# Design review of a nanobody against ParE

The surface this nanobody covers on ParE, a plasmid stabilization protein from Pseudomonadaceae, consists mainly of an N-terminal strand and two helices, with a mix of hydrophobic, polar and charged side chains.

Target sequence: MPSIVLTDKAQSDLDSIHEHYQSAIGAEGADDVISAILETLRQLQRFPGSGRPSVAPDIRELVLTRYPFVAPYRLKHGQLQVLRILHQRTERLQDWSVE

Starting nanobody sequence: EVQLVESGGGVVQPGGSLRLSCAASGFTFSKYSMYWYRQAAGIERELIASITYYFTTEYVKSVKGRFTISRDNSENTMYLQMNSLRAEDTGLYYCAKRASRTIIYGMPYPGAMDYWGQGTLVTVSS

Predicted structure:
């Protein structure tokens, strides 16, 4: 099974997420969020195609259903490289037609 | 000058326990994942346990339930508590780290590590 490696940017994203949740819900809650994210990323070793396709042809996106994050990743040189861990953008459409 | 120094090895009977320590210096210990490897005579080093700087852990099947990895960031020290020791646990135990802070899963081969300690010998014999 391929190894999973976070890029420097993905690692920085993870650290920022931890810092945010530590402020919002305390250290124990932040640790739980980080653990859930990492456990979901670990599943990519068994199911590397489980993410949805991205606009770039060699990139897939793992949607984290428990928390509002998306992790773009690729398979390169026998490694699953997690490129970012991004907050899922929420678009709220109201009743205007210009959408 | 990254330094990793293992201690706590010794001779123990089957079923016994040992606690290994890895004292770290020369880097910000709390920001790095850490790894325990072991090497039996004539065999490649094998990863046995890892702990991320977020305290998530991974174990090889043969030690899961018997060994516990932990870390104390205030002491710059990683530990390996080894219980229910068996003859096949005999070997040199190494702590290791990568130069990169990035997290890696999937039981990295020894070539993924950039820094190693000198090793501490564990002998399990009756």
């Amino acid at each position: 099974m391929p190894s999973i490696v976070l890029t420097d940017k993905a690692q920085s994203d993870l650290d920022s997420i931890h810092e945010h949740y530590q402020s919002a819900i305390g250290a124990e809650g932040a640790d739980d969020v980080i653990s859930a994210i990492l456990e979901t990323l670990r599943q990519l070793q068994r199911f590397p195609g489980s993410g949805r396709p991205s606009v770039a042809p060699d990139i897939r996106e793992l949607v984290l259903t428990r928390y509002p994050f998306v992790a773009p990743y690729r398979l390169k040189h026998g490694q699953l490289q997690v490129l970012r861990i991004l907050h899922q953008r929420t678009e709220r459409l109201q009743d205007w037609s210009v959408e | 000058e990254v330094q990793l120094v293992e201690s706590g090895g010794g001779v123990v009977q089957p079923g016994g326990s040992l606690r290994l320590s890895c004292a770290a210096s020369g880097f910000t210990f709390s920001k790095y994942s850490m790894y325990w490897y072991r090497q039996a005579a004539g065999i490649e080093r094998e990863l046995i346990a890892s702990i991320t700087y977020y305290f998530t852990t991974e174990y090889v099947k043969s030690v899961k339930g018997r060994f516990t990895i932990s870390r104390d960031n205030s002491e710059n020290t990683m530990y390996l508590q080894m219980n229910s020791l068996r003859a096949e646990d005999t070997g040199l135990y190494y702590c290791a780290k990568r130069a990169s802070r990035t997290i890696i899963y999937g039981m990295p081969y020894p070539g993924a590590m950039d820094y190693w300690g000198q090793g501490t010998l564990v002998t399990v014999s009756s």

All structures and outcomes here are computed predictions, and none is an experimental measurement. Residues are numbered sequentially along each chain, without an antibody numbering scheme. Each candidate is made from the running best and compared with it, beginning with the starting design, which has no reliable modelled pose.

## Tyr53Glu + Tyr54Asn + Ile103Leu

Tyr53Glu + Tyr54Asn in CDR2, with Ile103Leu in CDR3, is disfavored by the calculation. Neither this candidate nor the start can be placed confidently on ParE, so contacts cannot explain the difference. The start remains the running best.

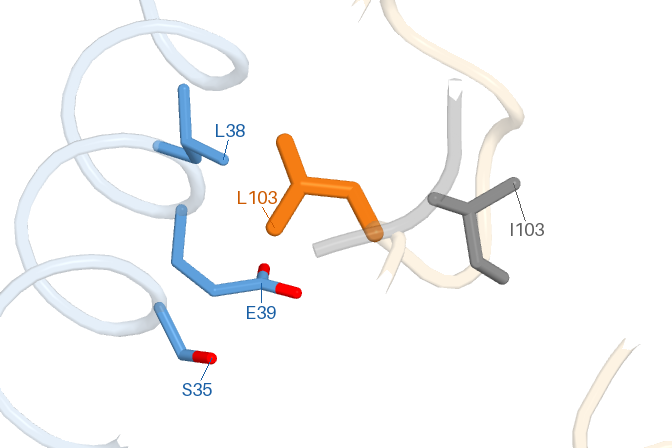
Ile103Leu is shown with the old binder laid onto the new pose, the old side chain in gray, the new one in orange and target Ser35, Leu38 and Glu39 in blue. Only one of the repeated predictions is pictured each time, with dashes for its possible hydrogen bonds; the description keeps to bonds found in a majority of the models.

## Tyr105Leu

With Tyr105Leu, the modelled interface improves greatly. The nanobody now takes a defined pose, in which CDR3 residue Leu105 forms a backbone-to-backbone hydrogen bond with target Ile4 and rests against target Ile4, Leu38 and Arg42. Leucine probably fits this largely nonpolar spot between strand and helix better than the longer, polar-tipped tyrosine. This candidate becomes the running best.

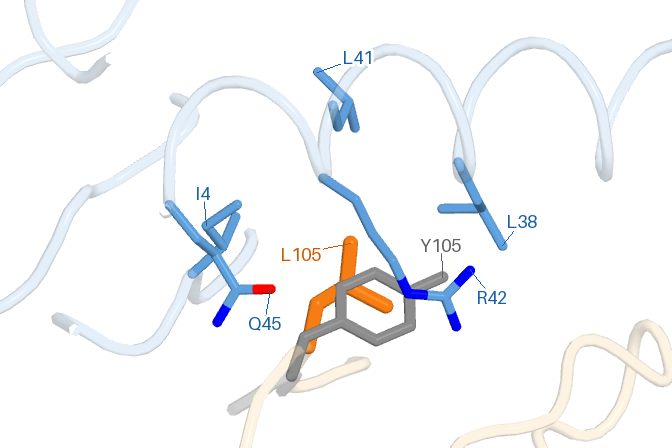
Tyr105Leu is shown among target Ile4, Leu38, Leu41, Arg42 and Gln45.

## Tyr53Arg + Tyr109Pro

Tyr53Arg + Tyr109Pro is predicted to improve binding. Binder Tyr53 hydrogen-bonds to target Gln11 and Asp15, whereas Arg53 forms a salt bridge with that aspartate. CDR3 position 109 has no steady contact before or after. Elsewhere, binder Arg101 loses its own salt bridge to target Asp15, and binder Thr57 loses a backbone hydrogen bond to target Arg42. These exchanges do not clearly explain the gain, and either mutation could be responsible. Both are carried forward.

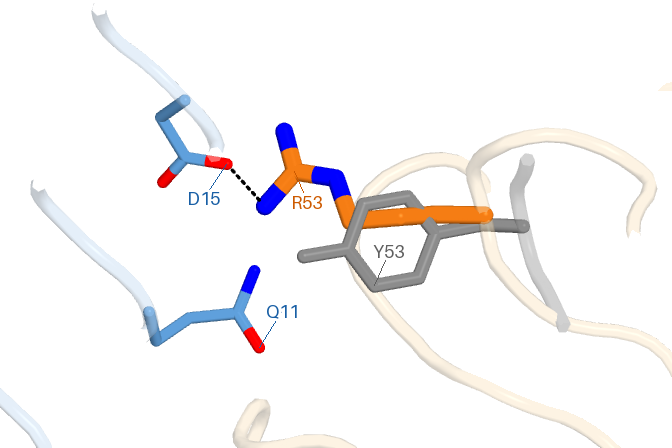
Tyr53Arg appears beside target Gln11 and Asp15.

## Ile103Leu + Leu105Val

The modelled interface deteriorates with Ile103Leu + Leu105Val. Both CDR3 positions keep their backbone hydrogen bonds, and Leu103 adds contact with target Leu6 and Leu38. However, Val105 no longer reaches target Leu38, and binder Thr56 loses its hydrogen bond to target Ser35. Valine may be too short for this space, although the pair does not isolate its effect. Neither mutation is kept.

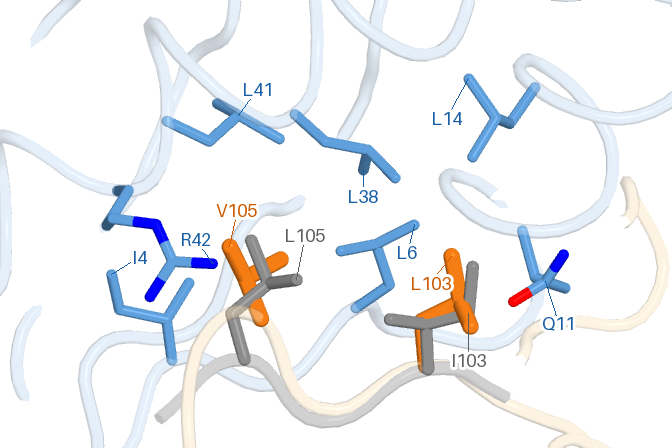
Ile103Leu + Leu105Val is shown with target residues including Ile4, Leu6, Leu38 and Arg42.

## Tyr54Asp + Leu105Glu

Tyr54Asp + Leu105Glu is predicted to impair binding severely, and the candidate has no dependable pose. In the running best, binder Tyr54 lies against target Leu14, His18 and Ile34 and hydrogen-bonds to target Asp15, while binder Leu105 covers target Ile4 and Leu38. Placing carboxylates on these hydrophobic surfaces probably costs both packing and hydration. The running best stands.

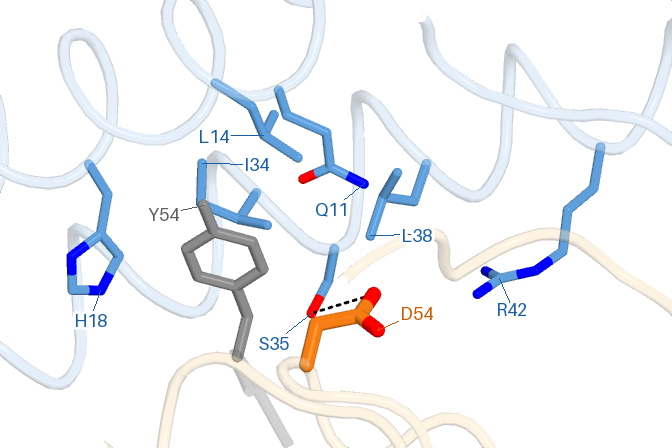
Tyr54Asp is shown with target residues including Gln11, Leu14, His18 and Ile34.

## Arg53Gln + Tyr54Glu + Ile104Trp

The calculation strongly disfavors Arg53Gln + Tyr54Glu + Ile104Trp and yields no trustworthy pose. The mutations replace the arginine paired with target Asp15, the ring lying on target Leu14, His18 and Ile34, and the CDR3 isoleucine touching target Val5. An acid at binder position 54 is again a plausible cause, but the three effects cannot be separated. All are discarded.

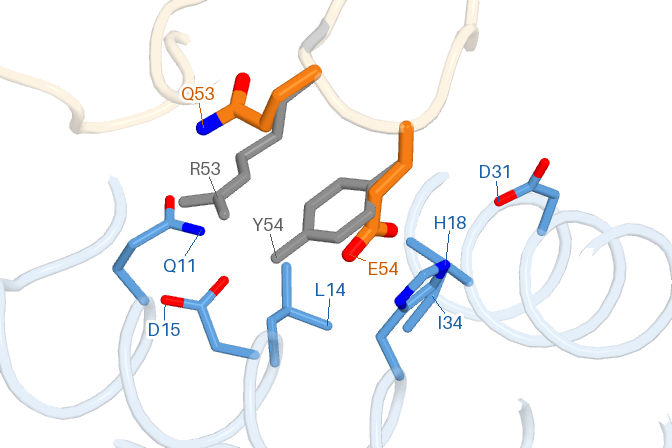
Arg53Gln + Tyr54Glu is laid onto the earlier design's pose, near target Gln11, Leu14, Asp15, His18 and Ile34.

## Tyr54Phe + Thr56Arg + Ile104Leu

With Tyr54Phe + Thr56Arg + Ile104Leu, the modelled interface deteriorates sharply. Binder Phe54 retains the ring contacts but cannot hydrogen-bond to target Asp15. Arg56, also in CDR2, trades threonine's hydrogen bond to target Ser35 for a salt bridge with target Glu39, and brings its positive charge close to target Arg42. Binder Leu104 only grazes the strand where isoleucine sits against target Val5, and binder Thr102 loses contact with target Asp8 and Gln11. Any of these costs could outweigh a new contact between binder Leu105 and target Leu41. The running best is unchanged.

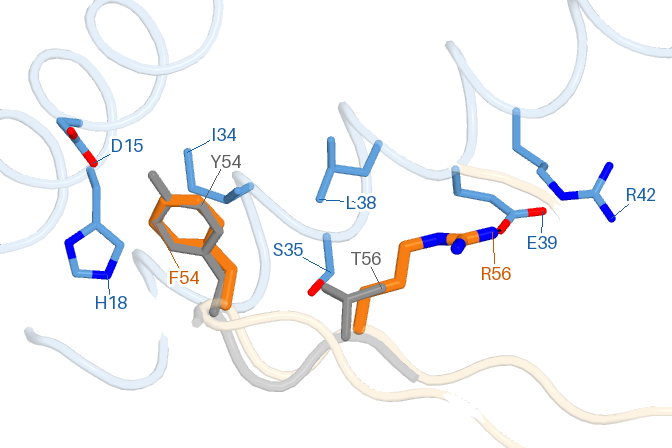
Tyr54Phe + Thr56Arg is shown with target Asp15, His18, Ile34, Ser35, Leu38, Glu39 and Arg42.

## Arg53Gln

On its own, Arg53Gln is favored by the calculation. Binder Gln53 gives up the salt bridge to target Asp15 and merely brushes target Gln11, but binder Arg101 regains its bridge to that aspartate. A reasonable inference is that the two arginines compete for one carboxylate, and that Arg101 is the better partner. Gln53 joins the running best, showing that a disfavored combination can conceal a useful mutation.

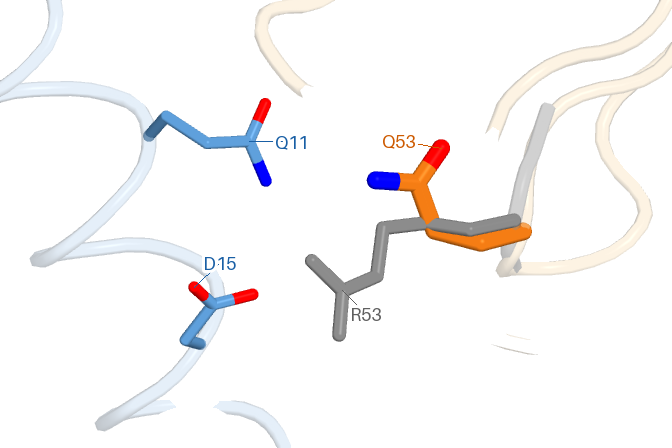
Arg53Gln appears next to target Gln11 and Asp15.

## Glu58Leu

Glu58Leu is predicted to impair binding. Glu58, in CDR2, forms a salt bridge with target Arg42, which leucine hardly contacts. New backbone hydrogen bonds, from binder Tyr54 to target Ser35 and from binder Leu105 to target Gln45, apparently do not make up for the lost charge pair. Glu58 stays.

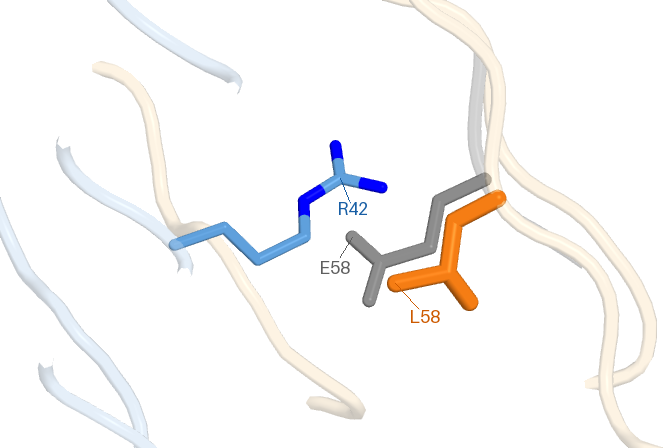
Glu58Leu is shown beside target Arg42.

## Thr52Ser + Tyr54His + Glu58Asp

Thr52Ser + Tyr54His + Glu58Asp leaves predicted binding about the same. Binder position 52 only skims target Leu38 with either side chain, and Asp58 preserves the salt bridge to target Arg42. Binder His54 stays against target His18 and Ile34 but loses tyrosine's contacts with target Gln11, Leu14 and Asp15. It instead hydrogen-bonds to target Asp31 and, through its backbone, to target Ser35, while the backbone of binder Thr57 bonds to target Arg42. Gains and losses seem to cancel, and the running best is retained.

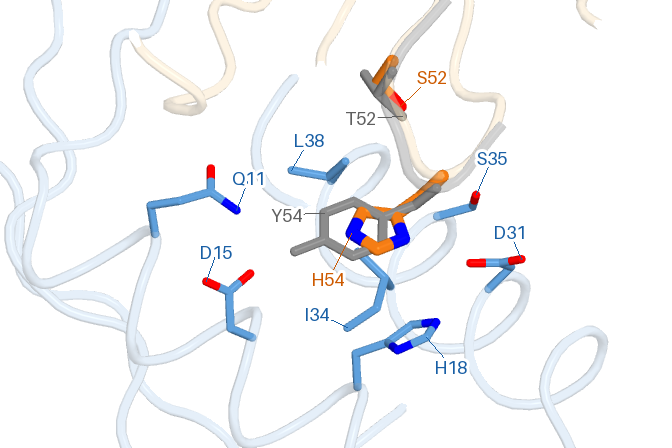
Thr52Ser + Tyr54His is shown with target residues including Asp15, His18, Asp31, Ile34 and Leu38.

## Phe55Asn + Thr102Pro + Met107Pro

The modelled interface improves with Phe55Asn + Thr102Pro + Met107Pro. In CDR2, Asn55 offers target Asp31 a hydrogen bond in place of a nonpolar ring. In CDR3, Pro102 keeps threonine's contacts with target Asp8 and Gln11 and extends to target Leu6 and Thr7, while Pro107 lightly touches target Ser3 where methionine has no steady partner. Binder Tyr54 gains a hydrogen bond to the backbone of target Asp15, and binder Glu58 settles against target Arg42, although binder Thr56 loses its bond to target Ser35. The prolines may also stiffen the loop, but no single mutation can be credited. All three are carried forward.

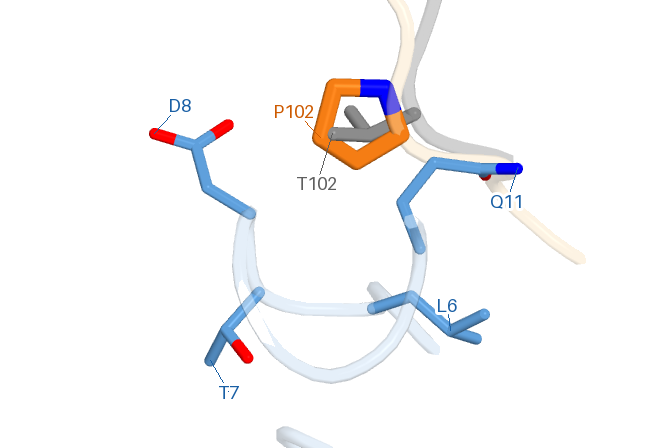
Thr102Pro appears alongside target Leu6, Thr7, Asp8 and Gln11.

## Tyr54Arg + Glu58Thr + Ile103Asn

Tyr54Arg + Glu58Thr + Ile103Asn is heavily disfavored by the calculation, and the pose becomes uncertain. The binder loses both the ring that spans the target's helices and the acid paired with target Arg42. Binder Ile103 bonds to target Leu6 and Gln11 through its backbone, which asparagine could do in principle, though a polar side chain may suit the surroundings poorly. With no reliable pose, the cause remains open. None of the mutations is adopted.

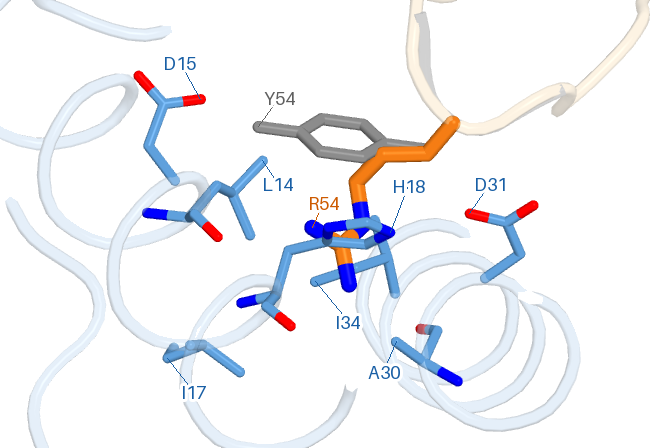
Tyr54Arg is laid onto the earlier design's pose, near target Leu14, Asp15, His18, Asp31 and Ile34.

## Tyr54Phe + Pro109Leu

Tyr54Phe + Pro109Leu is predicted to impair binding greatly. Binder Phe54 still covers target Leu14, His18 and Ile34, but the hydrogen bonds to target Gln11 and Asp15 disappear. Binder Thr56 regains its bond to target Ser35 and binder Ile103 adds contact with target Gln11, without rescuing the result. Position 109 stays at the margin, near target Gln79, so the missing hydroxyl is the likelier cause, though removing the proline could also loosen CDR3. The running best stands.

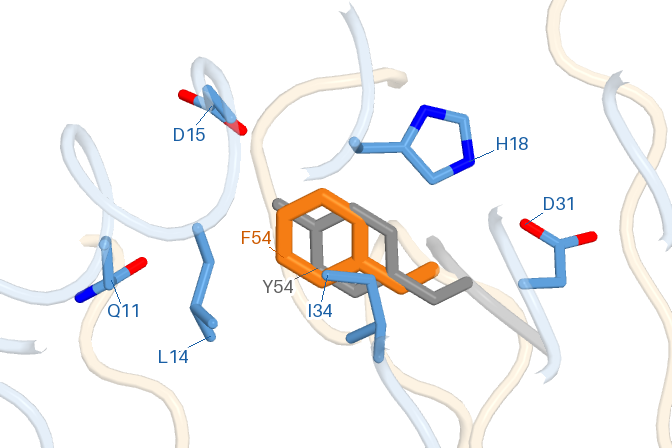
Tyr54Phe is shown among target Gln11, Leu14, Asp15, His18, Asp31 and Ile34.

## Arg101Tyr

With Arg101Tyr, the modelled interface deteriorates. This CDR3 position exchanges its salt bridge to target Asp15 for a hydrogen bond, and leans on target Gln11. Binder Ile103 gains contact with target Leu6 and Leu38, but binder Tyr54 loses its bond to the backbone of target Asp15. The aspartate appears to prefer a positive partner here, and Arg101 is kept.

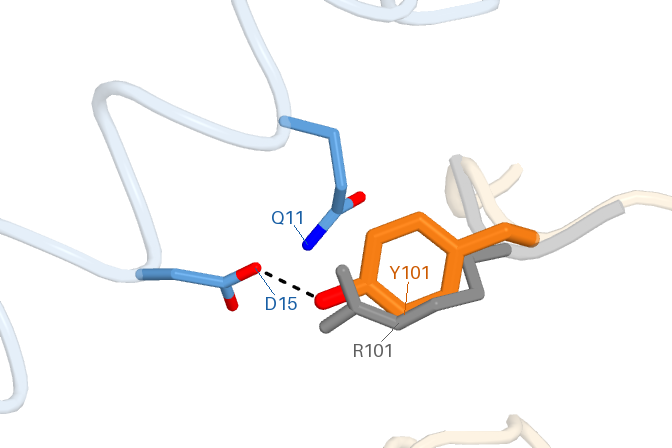
Arg101Tyr appears beside target Gln11 and Asp15.

## Pro102Arg + Ile104Leu + Pro107Tyr

The calculation disfavors Pro102Arg + Ile104Leu + Pro107Tyr by a wide margin. Binder Arg102 loses proline's contact with target Gln11, yet gains a salt bridge to target Asp8 and a hydrogen bond to the backbone of target Leu6. Binder Leu104 again makes only glancing contact around target Val5, and Tyr107 finds no steady partner. The contacts do not fully explain so large a drop, and added flexibility from removing two prolines may contribute. The candidate is set aside.

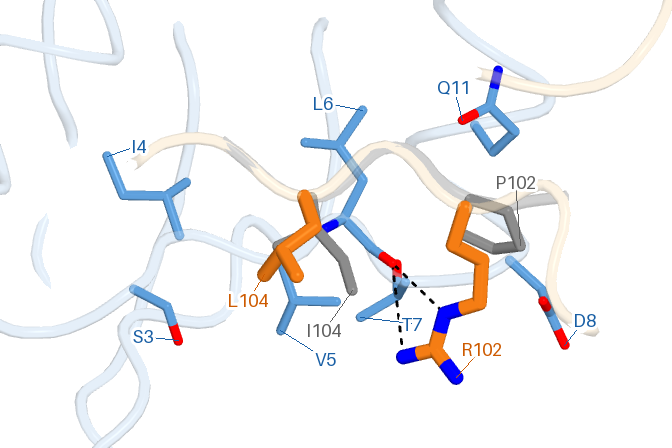
Pro102Arg + Ile104Leu is shown along target Ser3 to Asp8, with target Gln11.

## Arg101Thr + Ile103Gln + Leu105Tyr

Arg101Thr + Ile103Gln + Leu105Tyr makes the modelled interface deteriorate severely, and the pose shifts. Binder Thr101 loses the bridge to target Asp15. Gln103 moves toward target Ser3 and Val5, and the backbone bond with target Leu6 passes from binder position 103 to Pro102. Binder Tyr105 keeps leucine's contacts and reaches target Gln45, but binder Tyr54 loses its hydrogen bonds to target Gln11 and Asp15. The mutations together seem to slide CDR3 along the strand and disturb CDR2 with it. None is kept.

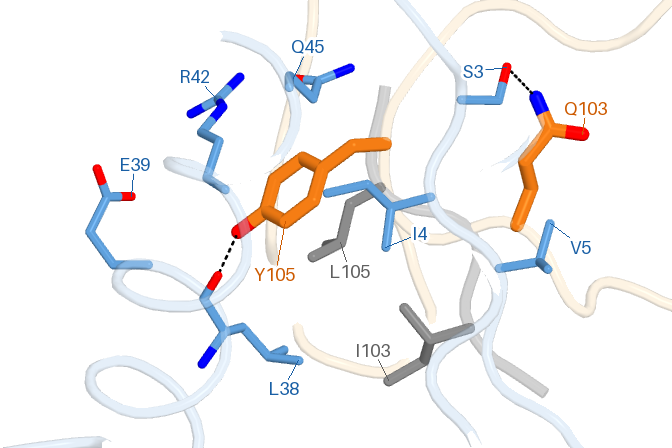
Ile103Gln + Leu105Tyr is shown with target residues including Ser3, Ile4, Val5, Leu38, Arg42 and Gln45.

## Tyr53Gln + Phe55Asn + Thr102Pro + Tyr105Leu + Met107Pro + Tyr109Pro

The best design overall carries these six mutations. The calculation strongly favors it over the start, and its interface is predicted with confidence.

Final sequence: EVQLVESGGGVVQPGGSLRLSCAASGFTFSKYSMYWYRQAAGIERELIASITQYNTTEYVKSVKGRFTISRDNSENTMYLQMNSLRAEDTGLYYCAKRASRPIILGPPPPGAMDYWGQGTLVTVSS

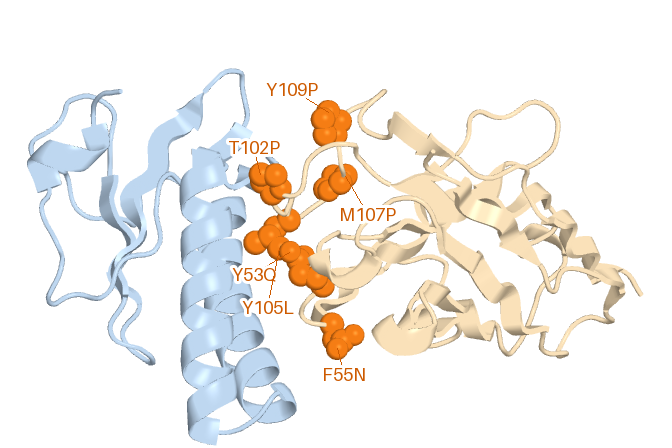
The whole final complex is shown with the target in pale blue, the binder in pale orange and the side chains that differ from the start as orange spheres.

The predictions favor a binder whose CDR3 pairs with ParE's N-terminal strand, with the backbones of binder positions 103 and 105 bonded to target Leu6 and Ile4. Leucine at 105 has the clearest support, as a medium-sized hydrophobe against target Ile4, Leu38 and Arg42. Proline at 102 and isoleucines at 103 and 104 complete this stretch, although their evidence comes only from combined mutations.

On the helices, the predictions favor a ring that can also hydrogen-bond at binder position 54: tyrosine, with histidine tolerated in one combination. They also favor binder Arg101 opposite target Asp15, a neutral residue at 53, and an acid at 58 opposite target Arg42. Binder Asn55 and Thr56 add contacts with target Asp31 and Leu38, respectively.

Single mutations argue against tyrosine at 105, a second arginine near target Asp15, and removing the charge at 58 or 101. Combined mutations suggest also avoiding charged residues or phenylalanine at 54, valine or glutamate at 105, polar residues at 103, and leucine or tryptophan at 104.